Target, a putative pre-16S rRNA nuclease from Gammaproteobacteria: MKHEVYIAFDYGLKKTGVAIAQSITKTASPLLSLKMNNGEPDWEDIDSIFENFKPNCAIFGMPKKQINEANSLAKRINNFSSKIEKRYEISIRFINEHLTSKIAKDKLKEQRQEGILLRQIKKGQIDSMAATIILQEWMNREEE

Starting design, a 68-residue minibinder: SVMIIVKIRVIDAREHGIEQGKEYIREVLESGSVTKEEMKEAFKEEKRREKNPPTREIIEKLIKALDQ

Modelled complex:
Amino acid sequence: MKHEVYIAFDYGLKKTGVAIAQSITKTASPLLSLKMNNGEPDWEDIDSIFENFKPNCAIFGMPKKQINEANSLAKRINNFSSKIEKRYEISIRFINEHLTSKIAKDKLKEQRQEGILLRQIKKGQIDSMAATIILQEWMNREEE
Amino acid sequence: SVMIIVKIRVIDAREHGIEQGKEYIREVLESGSVTKEEMKEAFKEEKRREKNPPTREIIEKLIKALDQ
Repeated sequence: MKHEVYIAFDYGLKKTGVAIAQSITKTASPLLSLKMNNGEPDWEDIDSIFENFKPNCAIFGMPKKQINEANSLAKRINNFSSKIEKRYEISIRFINEHLTSKIAKDKLKEQRQEGILLRQIKKGQIDSMAATIILQEWMNREEE
Repeated sequence: SVMIIVKIRVIDAREHGIEQGKEYIREVLESGSVTKEEMKEAFKEEKRREKNPPTREIIEKLIKALDQ
């Protein structure tokens, strides 16, 4: 029986959401949000995560191609994922963020209909919700 | 590693609720990945390292669940 640890990144230029899961339970949980400096992380923060959790596979959300950008988000995601692959020698996987973004938006709409509820959501859950959805959707598709 | 397993179980309990966290612990034990004693000792070590009082309370509840 394989016992793998999965990590997911919802890459952003100012913040990158991180989620974690284990193959035993196949349930994604938000881990944290990384502060990014124009798309560049503090690699000591990522080193710490990898030391603490030793993930075997990293999953990245991939957006639709952006027209007329010199440094499109997709290109930055590819660069970042390549650095992760090389630095930690783990498998990299991608998932279509279009579907993941719609699911995240729908969940946020449900919560925002009661504005007070949005303020009651813990910070870690809000910052990492998209990454959690990315990871959960990826795990769900792997069972097919 | 046992420590990685328990770190994730603490996160699970915090994010999905204590009762769901207990169920995930049951799933891990049934998988044969770790023994109950190994998991309990790892939770005690994780509690010792944990500085956040609400999270320490979660770990205590998970330890108690292992004792039945």

The site comprised strand and loop residues of the target between Gln22 and Pro30, together with His3 and Val5 near the N terminus and the pair Phe53 and Lys54. The binder's first helix supplied most of the contacts, with others from its second helix and a loop. All structures and changes in binding described here were computed by structure prediction, and none was measured experimentally. Each candidate carried one substitution and was compared with the parent sequence, meaning the best design up to that point.

The first candidate had valine in place of Ile8, a first-helix residue that packed against target Val5, Gln22 and Phe53. Predicted affinity fell sharply, and the binder could no longer be placed with confidence. Valine is only one methylene smaller than isoleucine, which suggested that this largely hydrophobic patch needed to be closely filled.

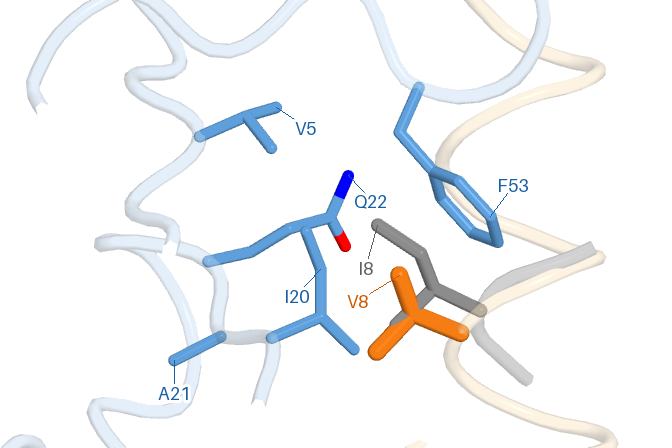
Valine (new, orange) in place of binder Ile8 (old, gray), with target Val5, Ile20, Ala21, Gln22 and Phe53 in blue. Dashes in these pictures mark polar contacts in a single prediction; a bond that most other predictions lack is treated as absent in the text.

Threonine was tested in place of Asp12, which hydrogen-bonded from the first helix to target Ser29. The modelled interaction became much weaker, and no reliable binding pose emerged. Threonine can also form hydrogen bonds, but its shorter reach and its β-branching may have suited this helical position poorly.

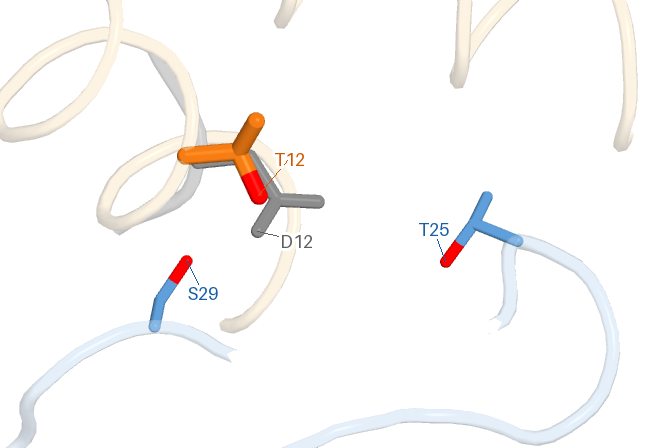
Threonine in place of binder Asp12, overlaid on the parent's pose, with target Thr25 and Ser29.

Another candidate carried serine in place of Ile8, the residue resting on target Val5, Gln22 and Phe53. The substitution was predicted to be very harmful and left the binder's position uncertain. Like the valine result, this pointed to a need for nonpolar bulk, which a small hydroxyl-bearing side chain cannot supply.

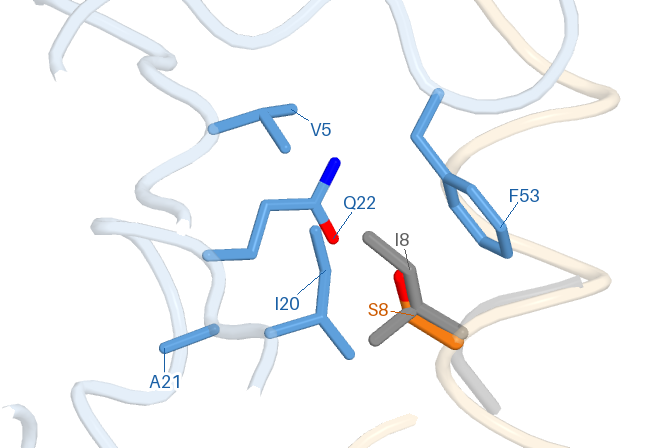
Serine in place of binder Ile8, overlaid on the parent's pose, with target Val5, Ile20, Ala21, Gln22 and Phe53.

Asparagine was introduced in place of His16. This first-helix histidine lay against target Thr27 and hydrogen-bonded to Ser29 and the backbone of Ala28. Predicted affinity decreased, and the complex was too uncertain for new contacts to be assigned. The small amide may have failed to reproduce the ring's combination of packing and hydrogen bonding.

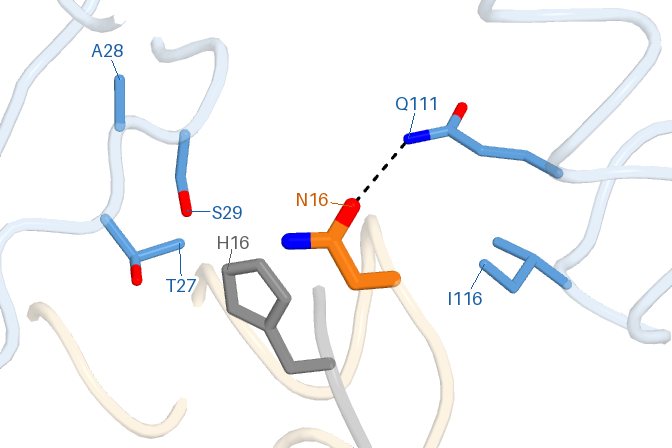
Asparagine in place of binder His16, with target Thr27, Ala28, Ser29, Gln111 and Ile116.

Glutamine in place of His16 altered the same contacts with target Thr27, Ala28 and Ser29. Predicted affinity fell steeply, again without a dependable pose. A longer amide was thus no remedy, implying that the ability to form hydrogen bonds was not in itself sufficient here.

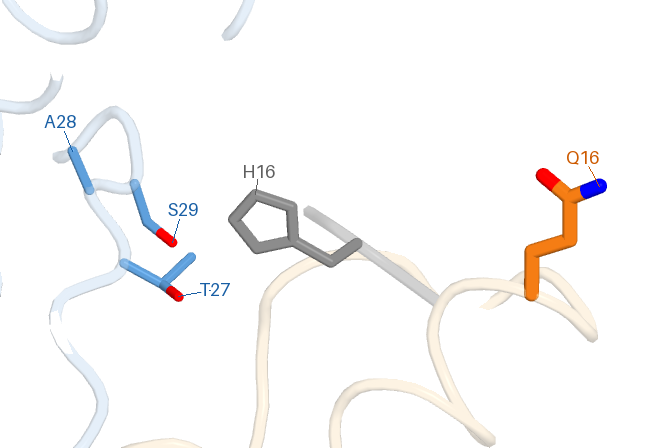
Glutamine in place of binder His16, overlaid on the parent's pose, with target Thr27, Ala28 and Ser29.

In the second helix, aspartate was tried in place of Tyr24, which packed against target Thr25 and Thr27 and hydrogen-bonded to the latter. The modelled interaction became stronger, and this candidate became the parent sequence. Asp24 kept only the packing against Thr25. Elsewhere, binder Ile5, Arg9 and Glu27 gained packing against target His3, Thr25 and Ile24, respectively, while binder Ser33 lost its hydrogen bond to His3. Removing the bulky ring may have let the helices settle more closely around the target loop.

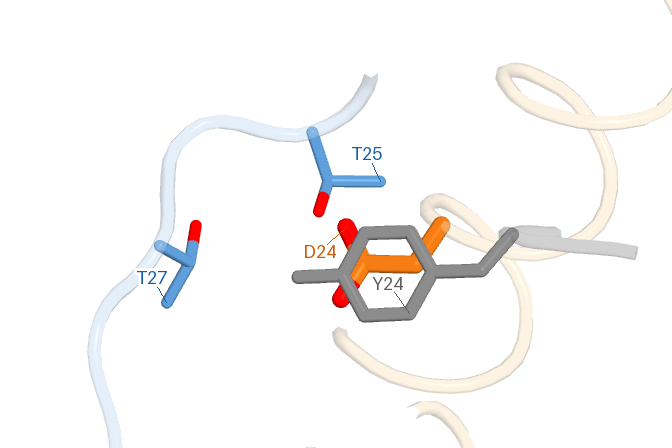
Aspartate in place of binder Tyr24, with target Thr25 and Thr27.

The next candidate had tyrosine in place of Glu27, a second-helix residue lying against target Ile24 and Thr25. The substitution was predicted to be harmful. Tyr27 only grazed Ile24, so the rigid ring apparently gave up the glutamate's packing without offering a useful replacement.

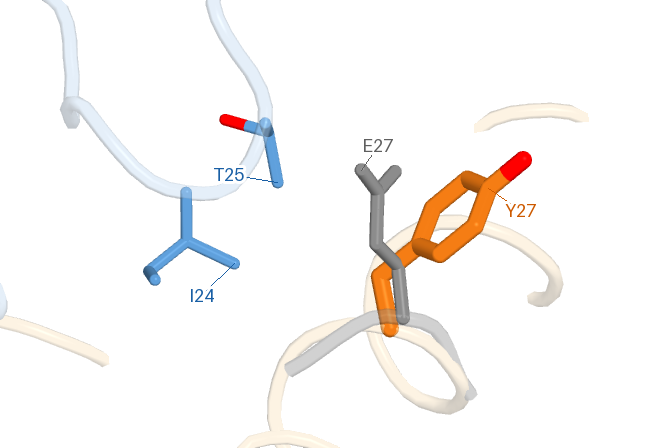
Tyrosine in place of binder Glu27, with target Ile24 and Thr25.

Lysine in place of Glu27 reversed the charge of the side chain that met target Ile24 and Thr25. Predicted affinity rose, and Lys27 joined Asp24 in the parent sequence. In this model the lysine made only marginal contact with Ile24 and Thr25, so the contacts did not explain the gain. A more favorable charge balance, perhaps involving binder Asp24 one turn away, was a possible cause.

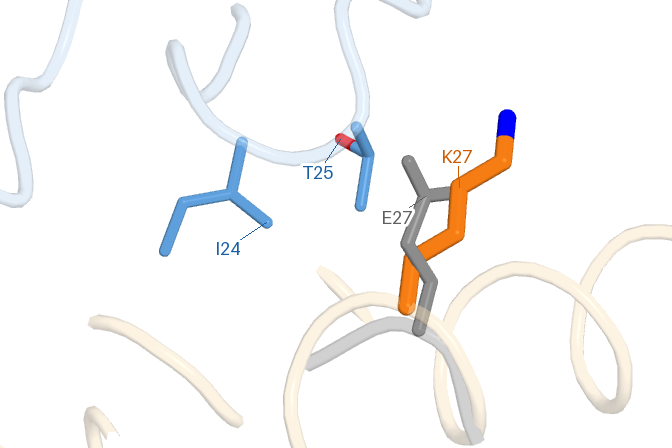
Lysine in place of binder Glu27, with target Ile24 and Thr25.

Leucine was examined in place of Ser33, a loop residue that lightly brushed target Met1, His3 and Ile24. The substitution was predicted to be harmless, but it brought no advantage and was not kept. Leu33 packed against His3 and Ile24, while binder Ser31 lost its packing against Ile24. These changes at the edge of the site may have cancelled out.

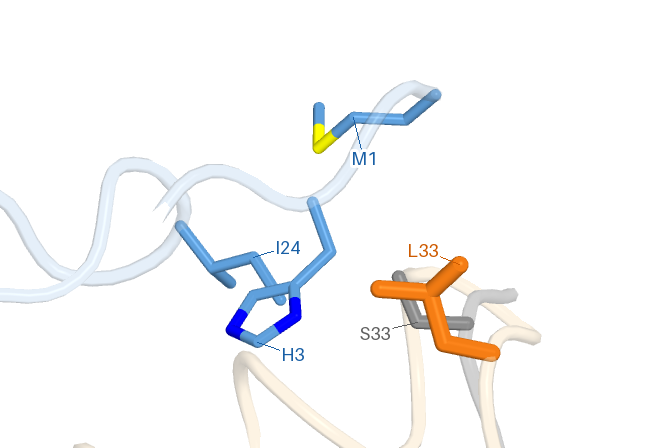
Leucine in place of binder Ser33, with target Met1, His3 and Ile24.

Glycine was put in place of Ile4, which rested on target Phe53 and Lys54 near the start of the first helix. Predicted affinity decreased greatly. Gly4 scarcely reached target Asn52 and Phe53, and added packing by binder Ile5 on Gln22 and by binder Lys7 on Asn52 and Phe53 did not compensate. The likely cost was lost hydrophobic contact, possibly compounded by glycine's tendency to destabilize helices.

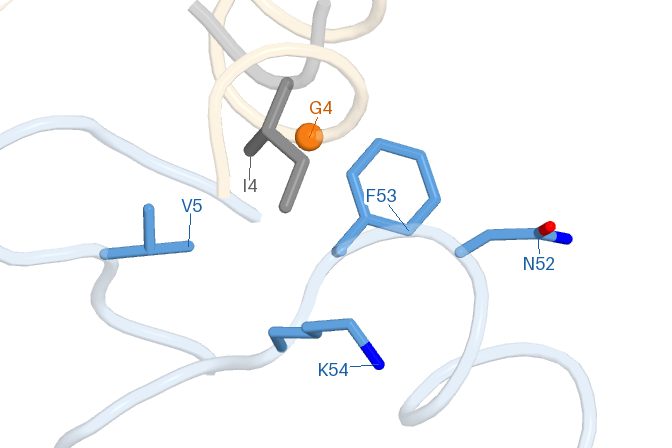
Glycine in place of binder Ile4, with target Val5, Asn52, Phe53 and Lys54.

A further candidate carried leucine in place of His16, whose ring packed against target Thr27 and hydrogen-bonded to Ala28 and Ser29. Predicted affinity was essentially unchanged, and the parent sequence kept histidine. Leu16 packed against Ser29. Binder Gln20 and Val28 gained packing on target Thr27 and Ile24, respectively, and binder Asp24 gained a hydrogen bond to Thr27. Meanwhile, binder Arg9 lost its contacts with Thr25, and binder Glu15 its packing on Ser29. Nonpolar packing and good helix propensity may explain why leucine was tolerated where the amides were not, although those were tested in an earlier parent.

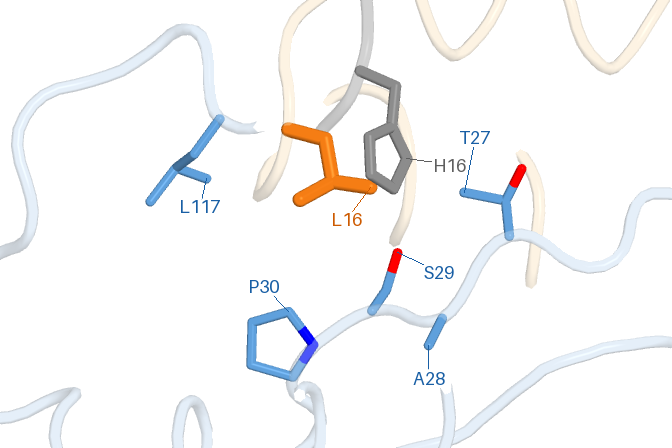
Leucine in place of binder His16, with target Thr27, Ala28, Ser29, Pro30 and Leu117.

Lysine was tested in place of Ile5, a first-helix residue that packed against target His3 and made a backbone hydrogen bond to Gln22. The modelled interaction became far weaker, with no trustworthy arrangement of the two chains. Since lysine offers the same backbone groups, the cause probably lay in putting a flexible, charged side chain where a nonpolar one had packed.

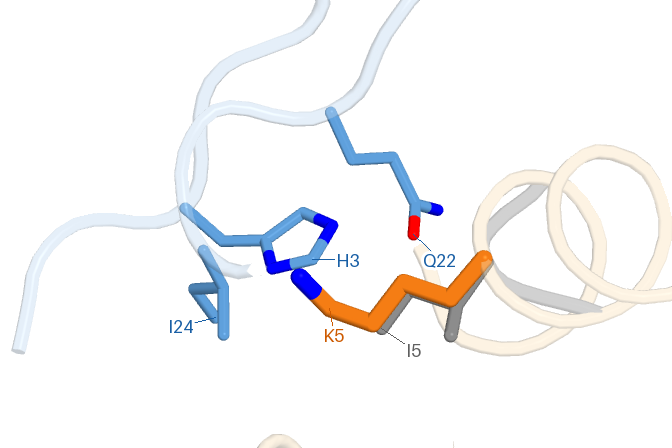
Lysine in place of binder Ile5, overlaid on the parent's pose, with target His3, Gln22 and Ile24.

Isoleucine was introduced in place of Arg9, which reached from the first helix to hydrogen-bond with target Gln22 and Thr25 and also packed against Thr25. Predicted affinity increased greatly, and Ile9 was carried into the parent sequence. The isoleucine itself made only faint contact with Gln22. However, binder Lys7 gained a hydrogen bond to the backbone of target Asn52, and target Thr27 gained packing from binder Asp12 and a hydrogen bond from binder Gln20. Binder Ser31 lost its packing against target Ile24. The benefit therefore seemed indirect: arginine is long and costly to desolvate, and its removal may have improved the fit of the surrounding interface.

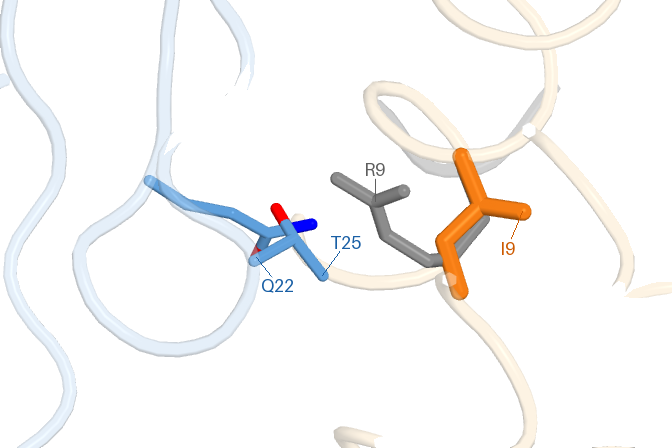
Isoleucine in place of binder Arg9, with target Gln22 and Thr25.

Leucine was then tried in place of Gln20, the second-helix residue that now both hydrogen-bonded to and lay against target Thr27. The modelled interaction stayed about as strong, and glutamine was retained. Leu20 preserved the packing without the hydrogen bond, suggesting that this bond contributed little on balance.

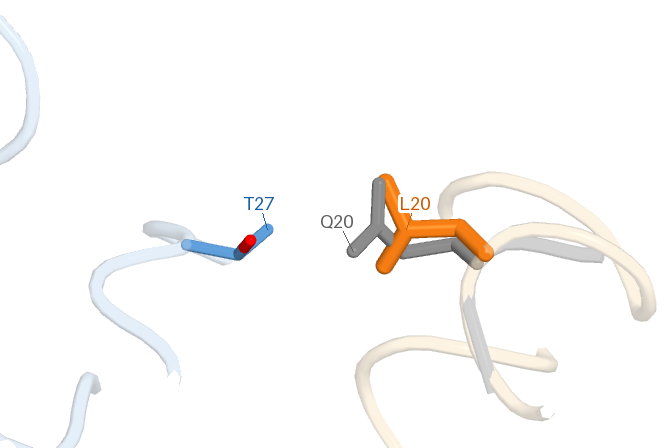
Leucine in place of binder Gln20, with target Thr27.

Asparagine in place of Asp12 removed the charge from a residue that packed against target Thr27 and hydrogen-bonded to Ser29. The substitution was predicted to be harmless, and the parent sequence stayed as it was. Asn12 kept these contacts and added a hydrogen bond to the Thr27 backbone. Taken with the earlier threonine result, this suggested that side-chain shape and reach mattered more than negative charge.

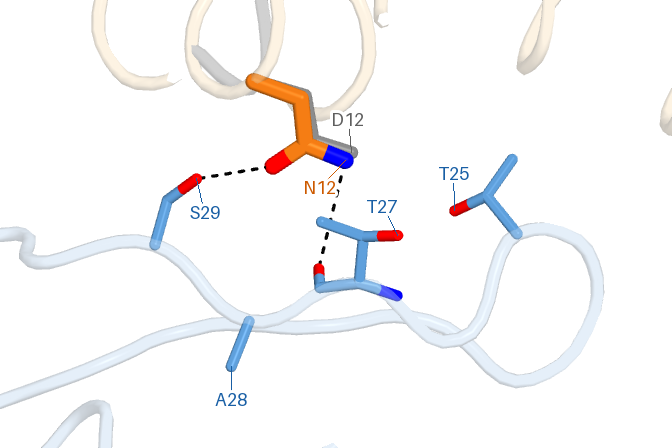
Asparagine in place of binder Asp12, with target Thr25, Thr27, Ala28 and Ser29.

Another candidate had lysine in place of Asp24, which sat against target Thr25. Predicted affinity fell. Lys24 packed against both Thr25 and Thr27, and binder Ile4 and Ile5 gained contact with target His3 and Ile24, respectively, but binder Gln20 lost its hydrogen bond and packing with Thr27. Like the original tyrosine, lysine may have been too large to sit comfortably beside this loop, although its charge could also have contributed.

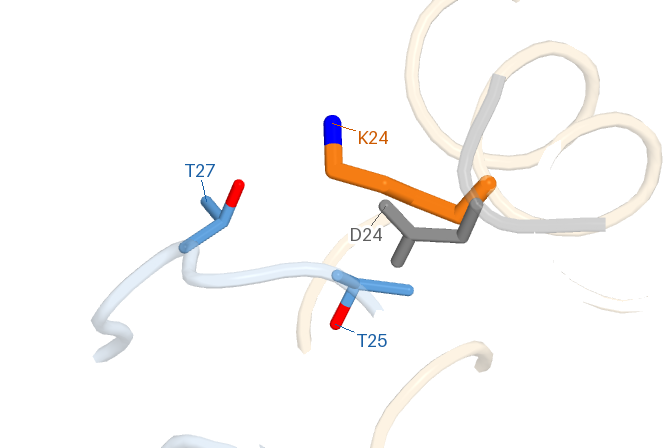
Lysine in place of binder Asp24, with target Thr25 and Thr27.

Asparagine was also examined in place of Asp24, at the same contact with target Thr25. Predicted affinity remained about level, and aspartate was kept. Asn24 still packed against Thr25 and formed a hydrogen bond to target Thr27, while binder Gln20 lost its own bond to that residue. A compact side chain thus appeared more important here than a negative charge.

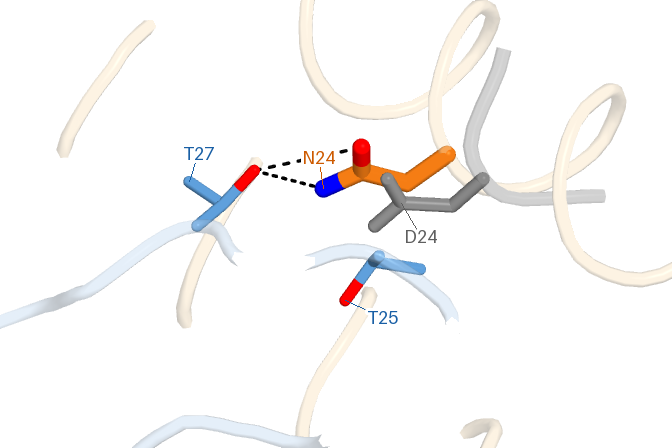
Asparagine in place of binder Asp24, with target Thr25 and Thr27.

Tyrosine was tested in place of Ile11, which packed from the first helix against target Ile20 and Phe53. The modelled interaction became weaker. Tyr11 stayed against Phe53 but exchanged Ile20 for target Leu31, while binder Ile8 gained packing on target Ala21 and binder Glu15 lost it on Ser29. The larger, more polar side chain probably fitted the hydrophobic patch less well.

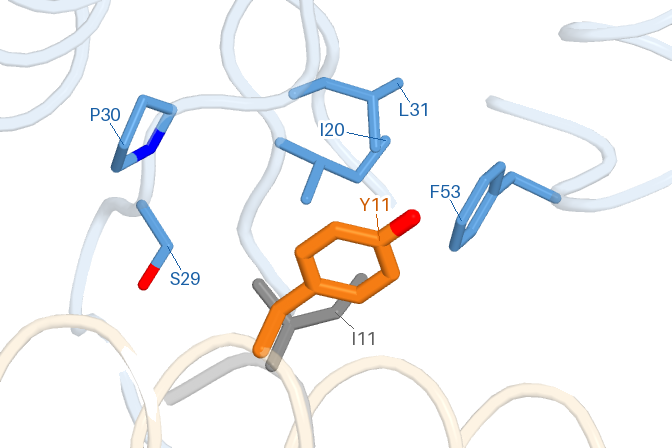
Tyrosine in place of binder Ile11, with target Ile20, Ser29, Pro30, Leu31 and Phe53.

The best design overall had isoleucine in place of Arg9, aspartate in place of Tyr24 and lysine in place of Glu27. Its predicted affinity was far higher than that of the starting design, and its interface was modelled with confidence.

Final design: SVMIIVKIIVIDAREHGIEQGKEDIRKVLESGSVTKEEMKEAFKEEKRREKNPPTREIIEKLIKALDQ

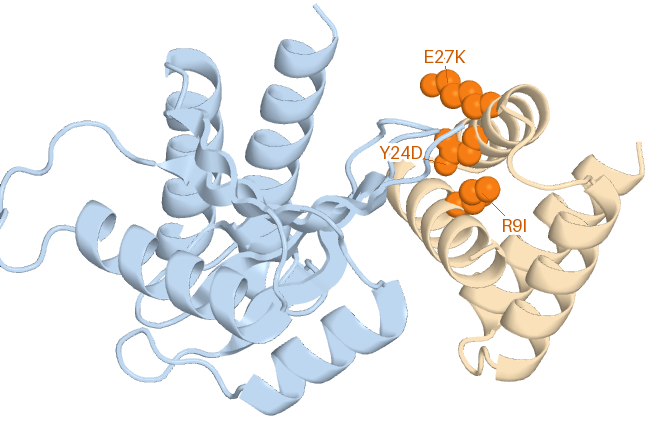
The whole final complex, with the target in pale blue, the binder in pale orange and the side chains that differ from the start as orange spheres.

Overall, the predictions favored a first helix with a hydrophobic face. Binder Ile4, Ile8 and Ile11 gathered around target Phe53, with Ile8 also reaching Val5, Ile20 and Gln22, while binder Ile5 covered target His3. Isoleucine was preferred to every alternative tried at these positions. Farther along, binder position 12 suited aspartate or asparagine, hydrogen-bonded to target Ser29, and position 16 suited histidine or leucine. At position 9, isoleucine was much preferred to arginine despite making little direct contact.

Along the target loop from Ile24 to Thr27, the predictions favored a short polar side chain at binder position 24 and accepted glutamine or leucine at position 20. They also favored lysine at position 27, which in the final model packed against target Thr25 and hydrogen-bonded to its backbone. The binder choices they disfavored were glycine at position 4, lysine at 5, smaller side chains at 8, tyrosine at 11 or 27, threonine at 12, amides at 16 and large side chains at 24.